Researcher: This site on a Burkholderiales heme oxygenase mixes greasy helix faces with charged side chains and an exposed loop, so a nanobody must cover nonpolar surface while satisfying the polar groups around it.

The target sequence is MTLDVLTALRAATAQRHAELDTRTPLAAPEPDLRAYRNHLQLLEAWLAPIHAWLLAAPLPHLQRRDYLSLIQSDLAHPALQGVAAAPALADAEPWPQQESEAYRWGVAYVIEGSQLGGAVLYKHLRERLAPHPLEYLRGGGNPGPRWQQFLTALRGAVVTAPQIEDACRGARQAFDSLIALLNSSSEETAGRP

The starting nanobody is QVQLQESGGGLVQAGDSLRLSCTTSGSTSNINNIGWFRQAPGEEREFGASIIKSGMTFYADSVKGRFTISRDNAKNTVYLQMNSLKAEDTAVYYCAAAKYAFTEAPDFFDYWGQGTQVTVSS

This is the structural model for those sequences.
């Protein structure tokens, strides 16, 4: 059977993905603007070190989008002025400099895959959270063509079994980084992971 | 292993209503998202609607306002109420289940029913 990096990445991250589906602020049954602000603060803290790290060694053939700027713009939007101020979260831990390109593709997979979920949330929330434009969730509109372009590049770059294992390590770490932020922001959580 | 069984398809006139049912069985504890896709001849499968464990519902723009998805947990059944049907709604309708709550992409739905035909005549 030919190895497929997408199949491996989905298997390696399934449990972590399921955990986040219930724990992120927008997973609440009826999220409000405060939940959106909390969600954006979580993602800002998560993406800030990843964004800098990926800029330092850009992935070939990946057309980048500046998700961090979209998050920051949505956090500054006037629709949030009625939401009580909350302190910014400390950024997630920095990323290692000496990881393979395949590992970096695994991290990018988590970021790009989250855009598919964001688009689904946009459709669900755009009327509820009006007049906030939800530009981060909306992204560039239709996420399908961008996702297919990403998969093509990913499959071209991550082919061998060692490369696929490295990508899976990167993807697991990207999820673990986000879960660690959730654990730190929840003062009700006993102990640290 | 999860099994999905659709029922309720058929031939109707434009403007009519139809209700599809999807009964689930097997090891469903890891299923977070149950939904409906549709496929017209020569087309790719298109997302229609889904419902997740929390009760959130999601709709394609083409059906929003006309279709309603709901769930009866006692019967392990998800329903798709389709009102104001149009000829463009003619398709095979597939029930599908996924582990991930926030997906409309067919690639992320791991379990599929055999499909039920809906035909809307003008």
């Amino acid at each position: 059977m030919t190895l497929d990096v997408l199949t491996a990445l989905r298997a390696a991250t399934a449990q972590r993905h399921a955990e986040l589906d219930t724990r992120t602020p927008l997973a609440a049954p009826e999220p409000d603007l405060r939940a959106y602000r909390n969600h954006l603060q979580l993602l800002e803290a998560w993406l800030a070190p990843i964004h800098a790290w990926l800029l330092a060694a850009p992935l070939p053939h990946l057309q980048r989008r500046d998700y961090l700027s979209l998050i920051q713009s949505d956090l500054a939007h006037p629709a949030l002025q009625g939401v009580a101020a909350a302190p910014a979260l400390a950024d997630a831990e920095p990323w290692p400099q000496q990881e393979s390109e395949a590992y970096r593709w695994g991290v990018a997979y988590v970021i790009e895959g989250s855009q598919l979920g964001g688009a689904v949330l946009y459709k669900h929330l755009r009327e509820r959270l009006a007049p906030h434009p939800l530009e981060y969730l909306r992204g560039g509109g239709n996420p399908g063509p961008r996702w297919q372009q990403f998969l093509t590049a990913l499959r071209g770059a991550v082919v061998t079994a060692p490369q696929i294992e490295d990508a899976c390590r990167g993807a697991r770490q990207a999820f673990d980084s986000l879960i660690a932020l959730l654990n730190s922001s929840s003062e009700e959580t006993a102990g640290r992971p | 292993q999860v099994q999905l069984q659709e029922s309720g398809g058929g031939l109707v006139q434009a403007g009519d209503s139809l209700r599809l049912s999807c009964t689930t069985s097997g090891s469903t504890s890891n299923i977070n998202n149950i939904g409906w896709f549709r496929q017209a001849p020569g087309e790719e499968r298109e997302f229609g609607a889904s419902i997740i464990k929390s009760g959130m519902t999601f709709y394609a723009d083409s059906v929003k306002g006309r279709f309603t998805i709901s769930r009866d947990n006692a019967k392990n059944t998800v329903y798709l109420q389709m009102n104001s049907l149009k000829a463009e709604d003619t398709a095979v309708y597939y029930c599908a289940a996924a582990k991930y709550a926030f997906t409309e992409a067919p690639d992320f739905f791991d379990y599929w029913g055999q499909g039920t035909q809906v035909t809307v005549s003008s």

Modeller: Every structure and binding effect here comes from computation, not experiment. Numbering runs sequentially along each chain, without an antibody scheme, and all mutations are in the binder.

Researcher: Take phenylalanine 58 to leucine, tyrosine 100 to arginine and aspartate 107 to proline. In CDR2, Phe58 lies against target Val120 and His124. In CDR3, Tyr100 touches target His17, and Asp107's backbone hydrogen-bonds to target Arg10. Do these mutations strengthen binding?

Modeller: No, predicted binding stays about the same, so the start remains the current lead. Leu58 keeps only His124, Arg100 still meets His17, and Pro107 has no lasting contact. A new hydrogen bond from binder Glu104 to His124 may offset the losses.

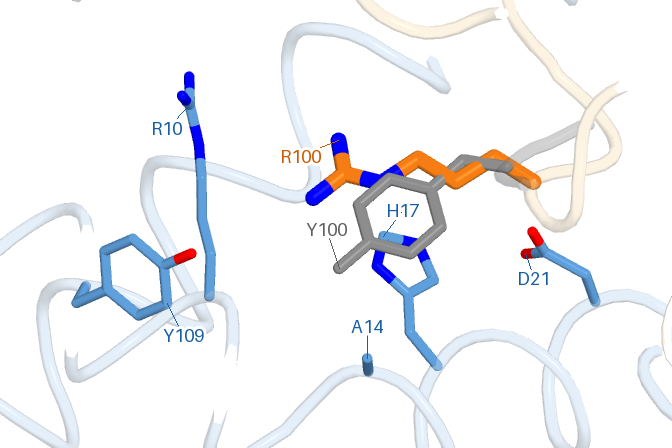
Tyrosine 100 to arginine near target Arg10, His17 and Asp21, with the old side chain gray, the new one orange and target residues blue. In every panel, a dashed line is a polar contact in that particular model; the text follows the consensus of the predictions, so the two can differ.

Researcher: Next are serine 54 to threonine and phenylalanine 108 to tyrosine. Ser54 has no stable contact, while Phe108 rests on target Arg10 and Trp147. Does this design hold on more tightly?

Modeller: Seemingly yes, by prediction, and it becomes the current lead. Thr54 touches target Ala27 and hydrogen-bonds to its backbone. Tyr108 leaves Trp147 but adds a hydrogen bond to Arg10. Either new bond could explain the gain.

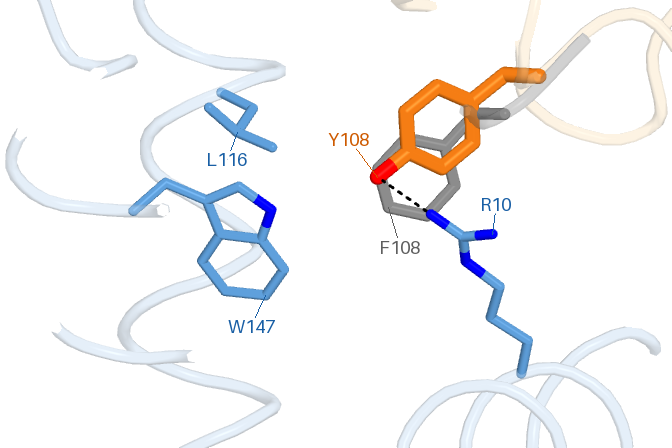
Phenylalanine 108 to tyrosine, with target Arg10, Leu116 and Trp147.

Researcher: I only have budget for improvements. Do threonine 54 to isoleucine, phenylalanine 58 to glycine and alanine 101 to valine qualify? Thr54 holds target Ala27, Phe58 covers target Val120 and His124, and Ala101 sits against target Asp21, bonding through its own backbone.

Modeller: They don't; predicted binding drops sharply, and no reliable bound arrangement emerges. Losing a hydroxyl, removing a ring and crowding Asp21 are all plausible causes, but this design cannot separate them.

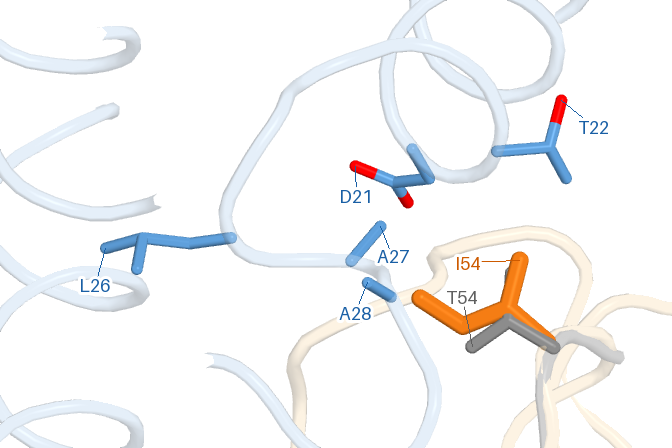
Threonine 54 to isoleucine, overlaid on the earlier design's pose near target Thr22, Leu26 and Ala27.

Researcher: Consider asparagine 30 to aspartate with alanine 101 to tyrosine. Asn30, in CDR1, grazes target Ala18, and Ala101 adjoins target Asp21. Is the association less stable?

Modeller: Yes, the modelled association is far less stable. Asp30 has no firm contact. Tyr101 spreads across target Ala18, Asp21 and Thr22 without the backbone bond. Binder Tyr108 gains contacts, but Thr54 loses target Ala27, suggesting that the binder has shifted.

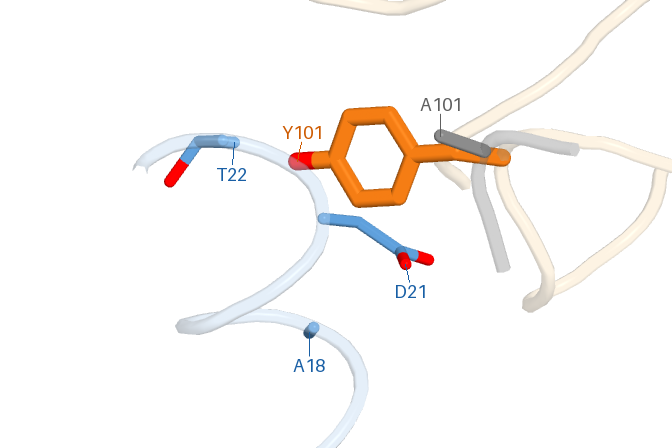
Alanine 101 to tyrosine, with target Ala18, Asp21 and Thr22.

Researcher: Does asparagine 30 to tyrosine, at that same fringe near target Ala18, strengthen binding?

Modeller: No, computed binding is about unchanged. Tyr30 finds no consistent partner, so its ring probably lies outside the interface.

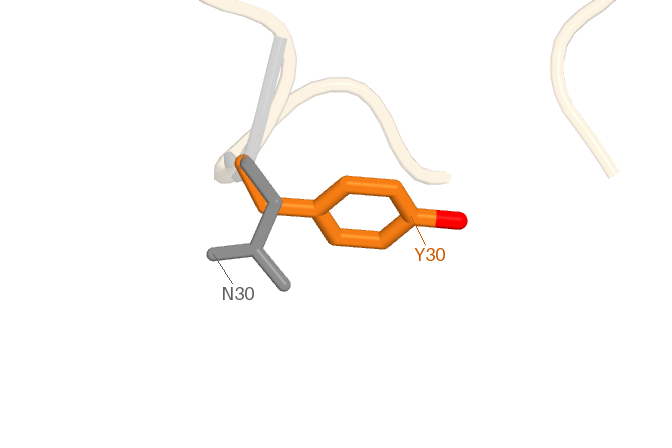
Asparagine 30 to tyrosine, with no target residue close enough to draw.

Researcher: With only alanine 101 to tyrosine, beside target Asp21, does the binder hold on more tightly?

Modeller: Seemingly not; its predicted grip loosens greatly, so this mutation is damaging by itself. Tyr101 keeps the backbone bond and reaches target Thr22, yet binder Thr54 and Phe102 both lose target Ala27. The bulky ring probably levers the binder off that anchor.

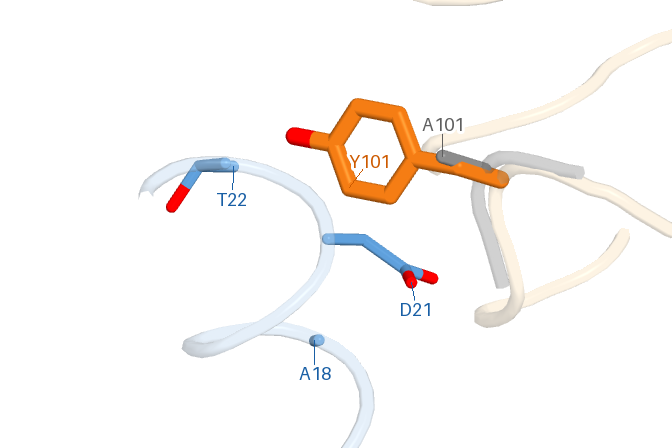
Alanine 101 to tyrosine alone, beside target Ala18, Asp21 and Thr22.

Researcher: Glu104 touches target Val120 and forms a salt bridge with target Lys123. Does glutamate 104 to aspartate earn a place in my budget?

Modeller: It does; predicted binding goes up, making this the current lead. Asp104 gives up Val120 but keeps the salt bridge and hydrogen-bonds to target His124. Binder Lys64 also pairs with target Glu127. The shorter side chain seems to position its carboxylate for two partners, outweighing some lost packing by binder Phe58 and Tyr108.

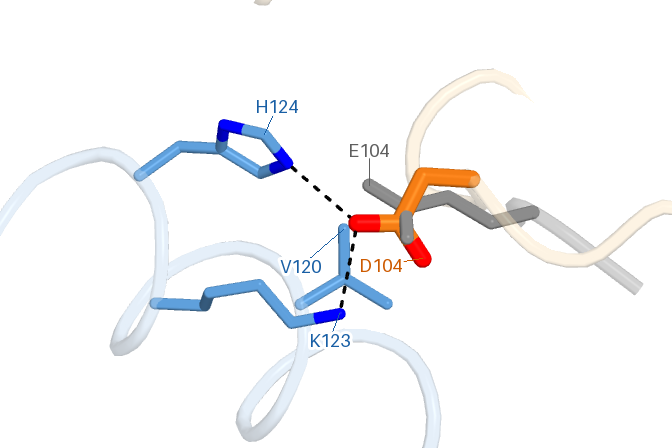
Glutamate 104 to aspartate, with target Val120, Lys123 and His124.

Researcher: Gly55, in CDR2, just brushes target Pro29. Does glycine 55 to aspartate destabilize the association?

Modeller: No, computed stability is about the same, and the current lead stays. Asp55 settles against Pro29, but a carboxylate presumably gains little from a nonpolar ring.

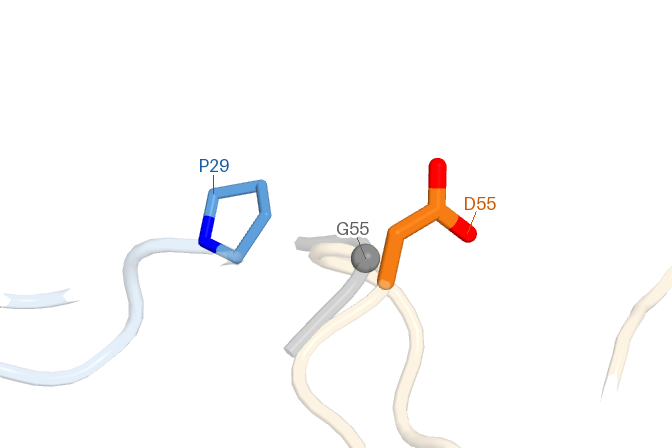
Glycine 55 to aspartate, beside target Pro29.

Researcher: Do threonine 57 to valine and tyrosine 100 to phenylalanine strengthen binding? Thr57 now has no persistent contact, and Tyr100 leans on target His17.

Modeller: No, predicted binding stays level. Val57 remains unengaged and Phe100 keeps His17, so neither hydroxyl appears essential. Binder Met56 gains target Pro29 and Pro31 without evident benefit.

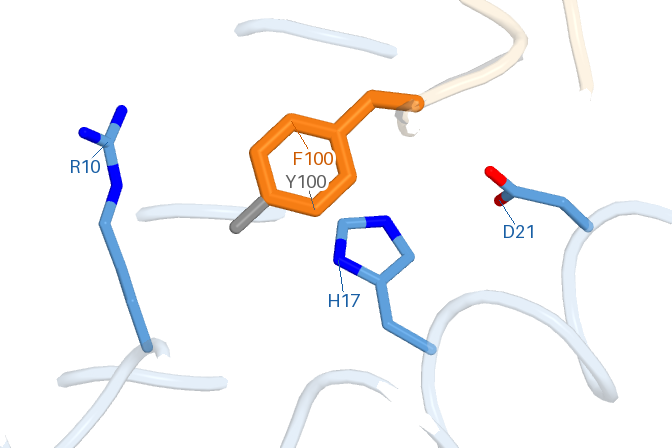
Tyrosine 100 to phenylalanine, with target Arg10, His17 and Asp21.

Researcher: Now asparagine 32 to glutamine, methionine 56 to leucine and aspartate 107 to glutamate. Asn32 skims target Ala18, Asp21 and Thr22, Met56 contacts target Ala27, Leu121 and Leu125, and Asp107 has no regular partner. Is the grip tighter?

Modeller: Seemingly yes, as modelled, and all three pass into the current lead. Gln32 rests on Ala18, Leu56 covers target Ala27, Pro29 and Pro31, and Glu107 stays free. Leucine may suit that nonpolar loop, though no mutation can take the credit alone.

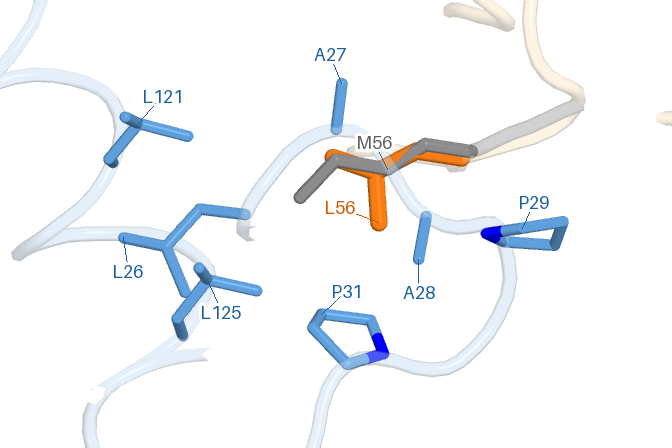
Methionine 56 to leucine, with target Ala27, Pro29, Pro31, Leu121 and Leu125.

Researcher: Do asparagine 30 to serine and tyrosine 59 to lysine qualify for the budget? Asn30 is now unengaged, and Tyr59's backbone hydrogen-bonds to target His124.

Modeller: They don't; predicted binding is flat. Ser30 is also unengaged, and Lys59 keeps the bond, probably because a backbone interaction depends little on the side chain.

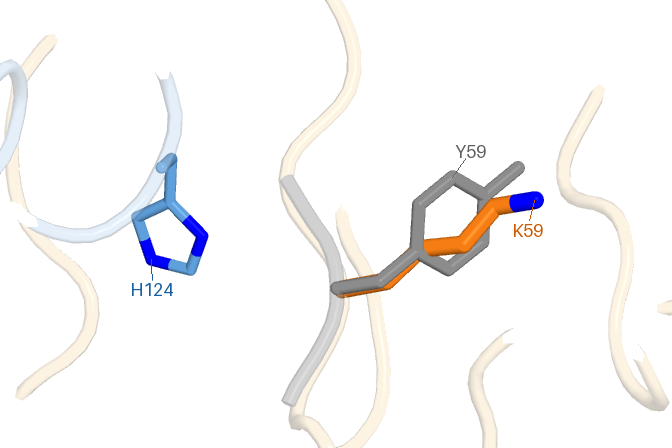
Tyrosine 59 to lysine, beside target His124.

Researcher: Take isoleucine 52 to valine, leucine 56 to phenylalanine and phenylalanine 58 to leucine. Ile52 grazes target Ala27, Leu56 covers the target loop, and Phe58 meets target Leu121 and His124. Is the association less stable?

Modeller: Yes, it is predicted to be less stable. Val52 makes no lasting contact, Phe56 trades target Ala27 and Pro29 for Leu121 and Leu125, and Leu58 keeps only His124. Binder Phe47 and Lys53 also lose contacts. Poorer packing may outweigh a new bond from binder Tyr100 to target Arg10.

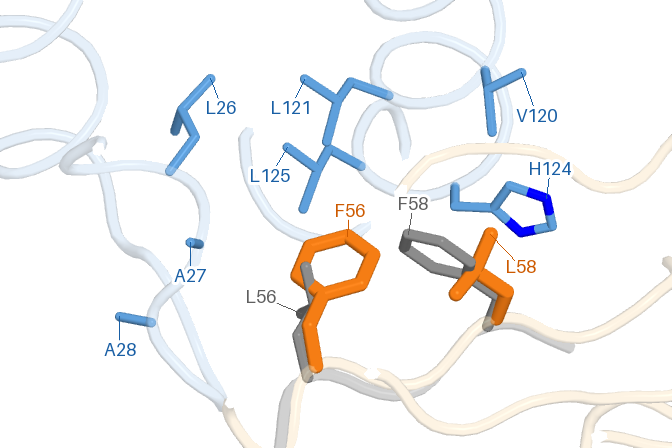
Leucine 56 to phenylalanine and phenylalanine 58 to leucine, with target Ala27, Leu121, His124 and Leu125.

Researcher: Does glycine 55 to valine, at the edge of target Pro29, strengthen binding?

Modeller: No, computed binding gets weaker. Val55 still only brushes Pro29, so contacts don't explain it. Since aspartate was tolerated, valine's branching near the backbone may strain this loop.

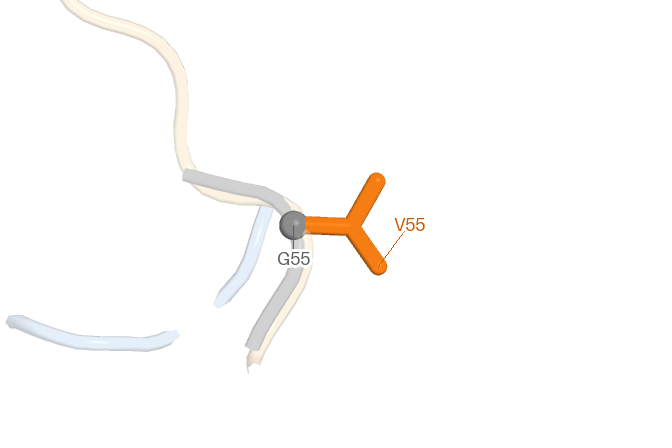
Glycine 55 to valine, with no target residue close enough to draw.

Researcher: And with glycine 55 to tyrosine, again by target Pro29, does the binder hold on more tightly?

Modeller: Seemingly not; its predicted grip loosens drastically, leaving no trustworthy placement on the target. There may be room for aspartate here but not for a large ring.

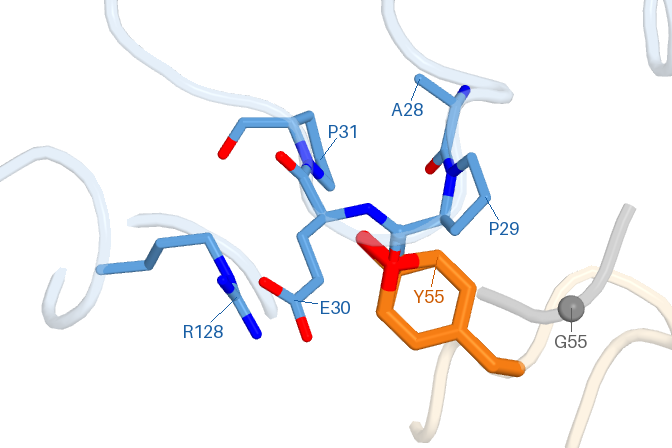
Glycine 55 to tyrosine, with target Ala28, Pro29, Glu30, Pro31 and Arg128.

Researcher: Do leucine 56 to valine, tyrosine 100 to lysine and aspartate 104 to glutamate merit the budget? Leu56 spans target Ala27, Pro29 and Pro31, Tyr100 meets target His17, and Asp104 links target Lys123 and His124.

Modeller: They don't; predicted binding falls steeply. Val56 touches Pro29 and His124, losing Ala27 and Pro31, while Lys100 keeps His17. Glu104 retains the salt bridge but loses the His124 bond. Undoing the helpful aspartate probably contributes, as may thinner coverage of the loop.

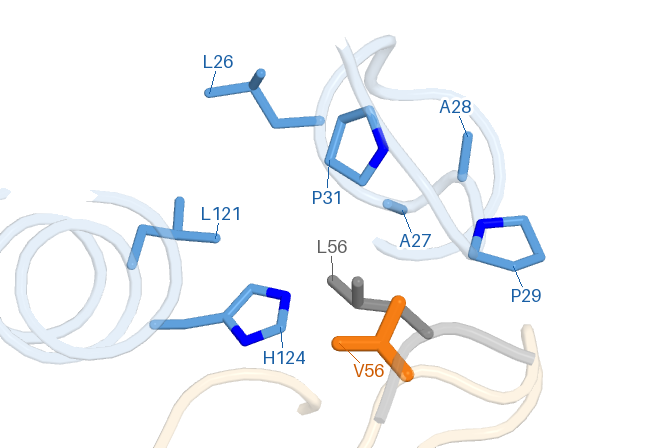
Leucine 56 to valine, with target Ala27, Pro29, Pro31 and His124.

Researcher: Which design is best overall?

Modeller: The current lead, carrying Gln32, Thr54, Leu56, Asp104, Glu107 and Tyr108. It is predicted to bind far better than the start, with a confidently modelled interface.

Its sequence is QVQLQESGGGLVQAGDSLRLSCTTSGSTSNIQNIGWFRQAPGEEREFGASIIKTGLTFYADSVKGRFTISRDNAKNTVYLQMNSLKAEDTAVYYCAAAKYAFTDAPEYFDYWGQGTQVTVSS

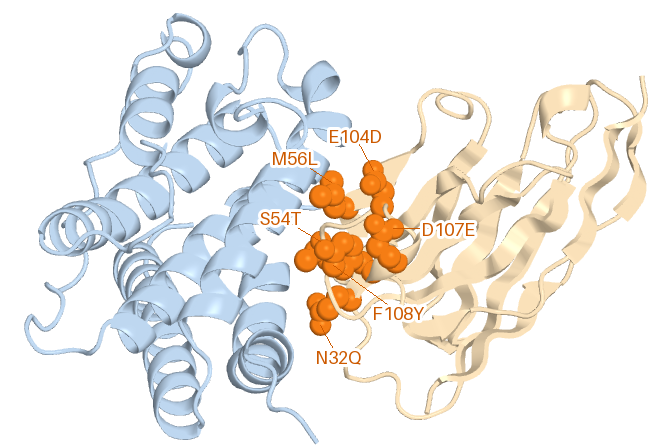
The final complex, with the target pale blue, the binder pale orange and side chains that differ from the start as orange spheres.

Researcher: What does this target want from a binder?

Modeller: The predictions favor a short acid at binder position 104, reaching both target Lys123 and His124, and a small residue at 101, whose backbone bonds to target Asp21. Both rest on single mutations.

With less certainty, they favor threonine at 54 for the backbone of target Ala27, and leucine at 56 for the loop's prolines. Binder Phe58 and Phe102 cover the nonpolar surface around target Leu121, and Lys64 pairs with target Glu127. Binder positions 30, 59 and 100 appear more forgiving. Tyr108 and Glu107 arrived in improved designs but make no steady contact in the final one.

The predictions argue against a large ring at 101, against valine or tyrosine at 55, and against any new contact that comes at the cost of the hold on target Ala27.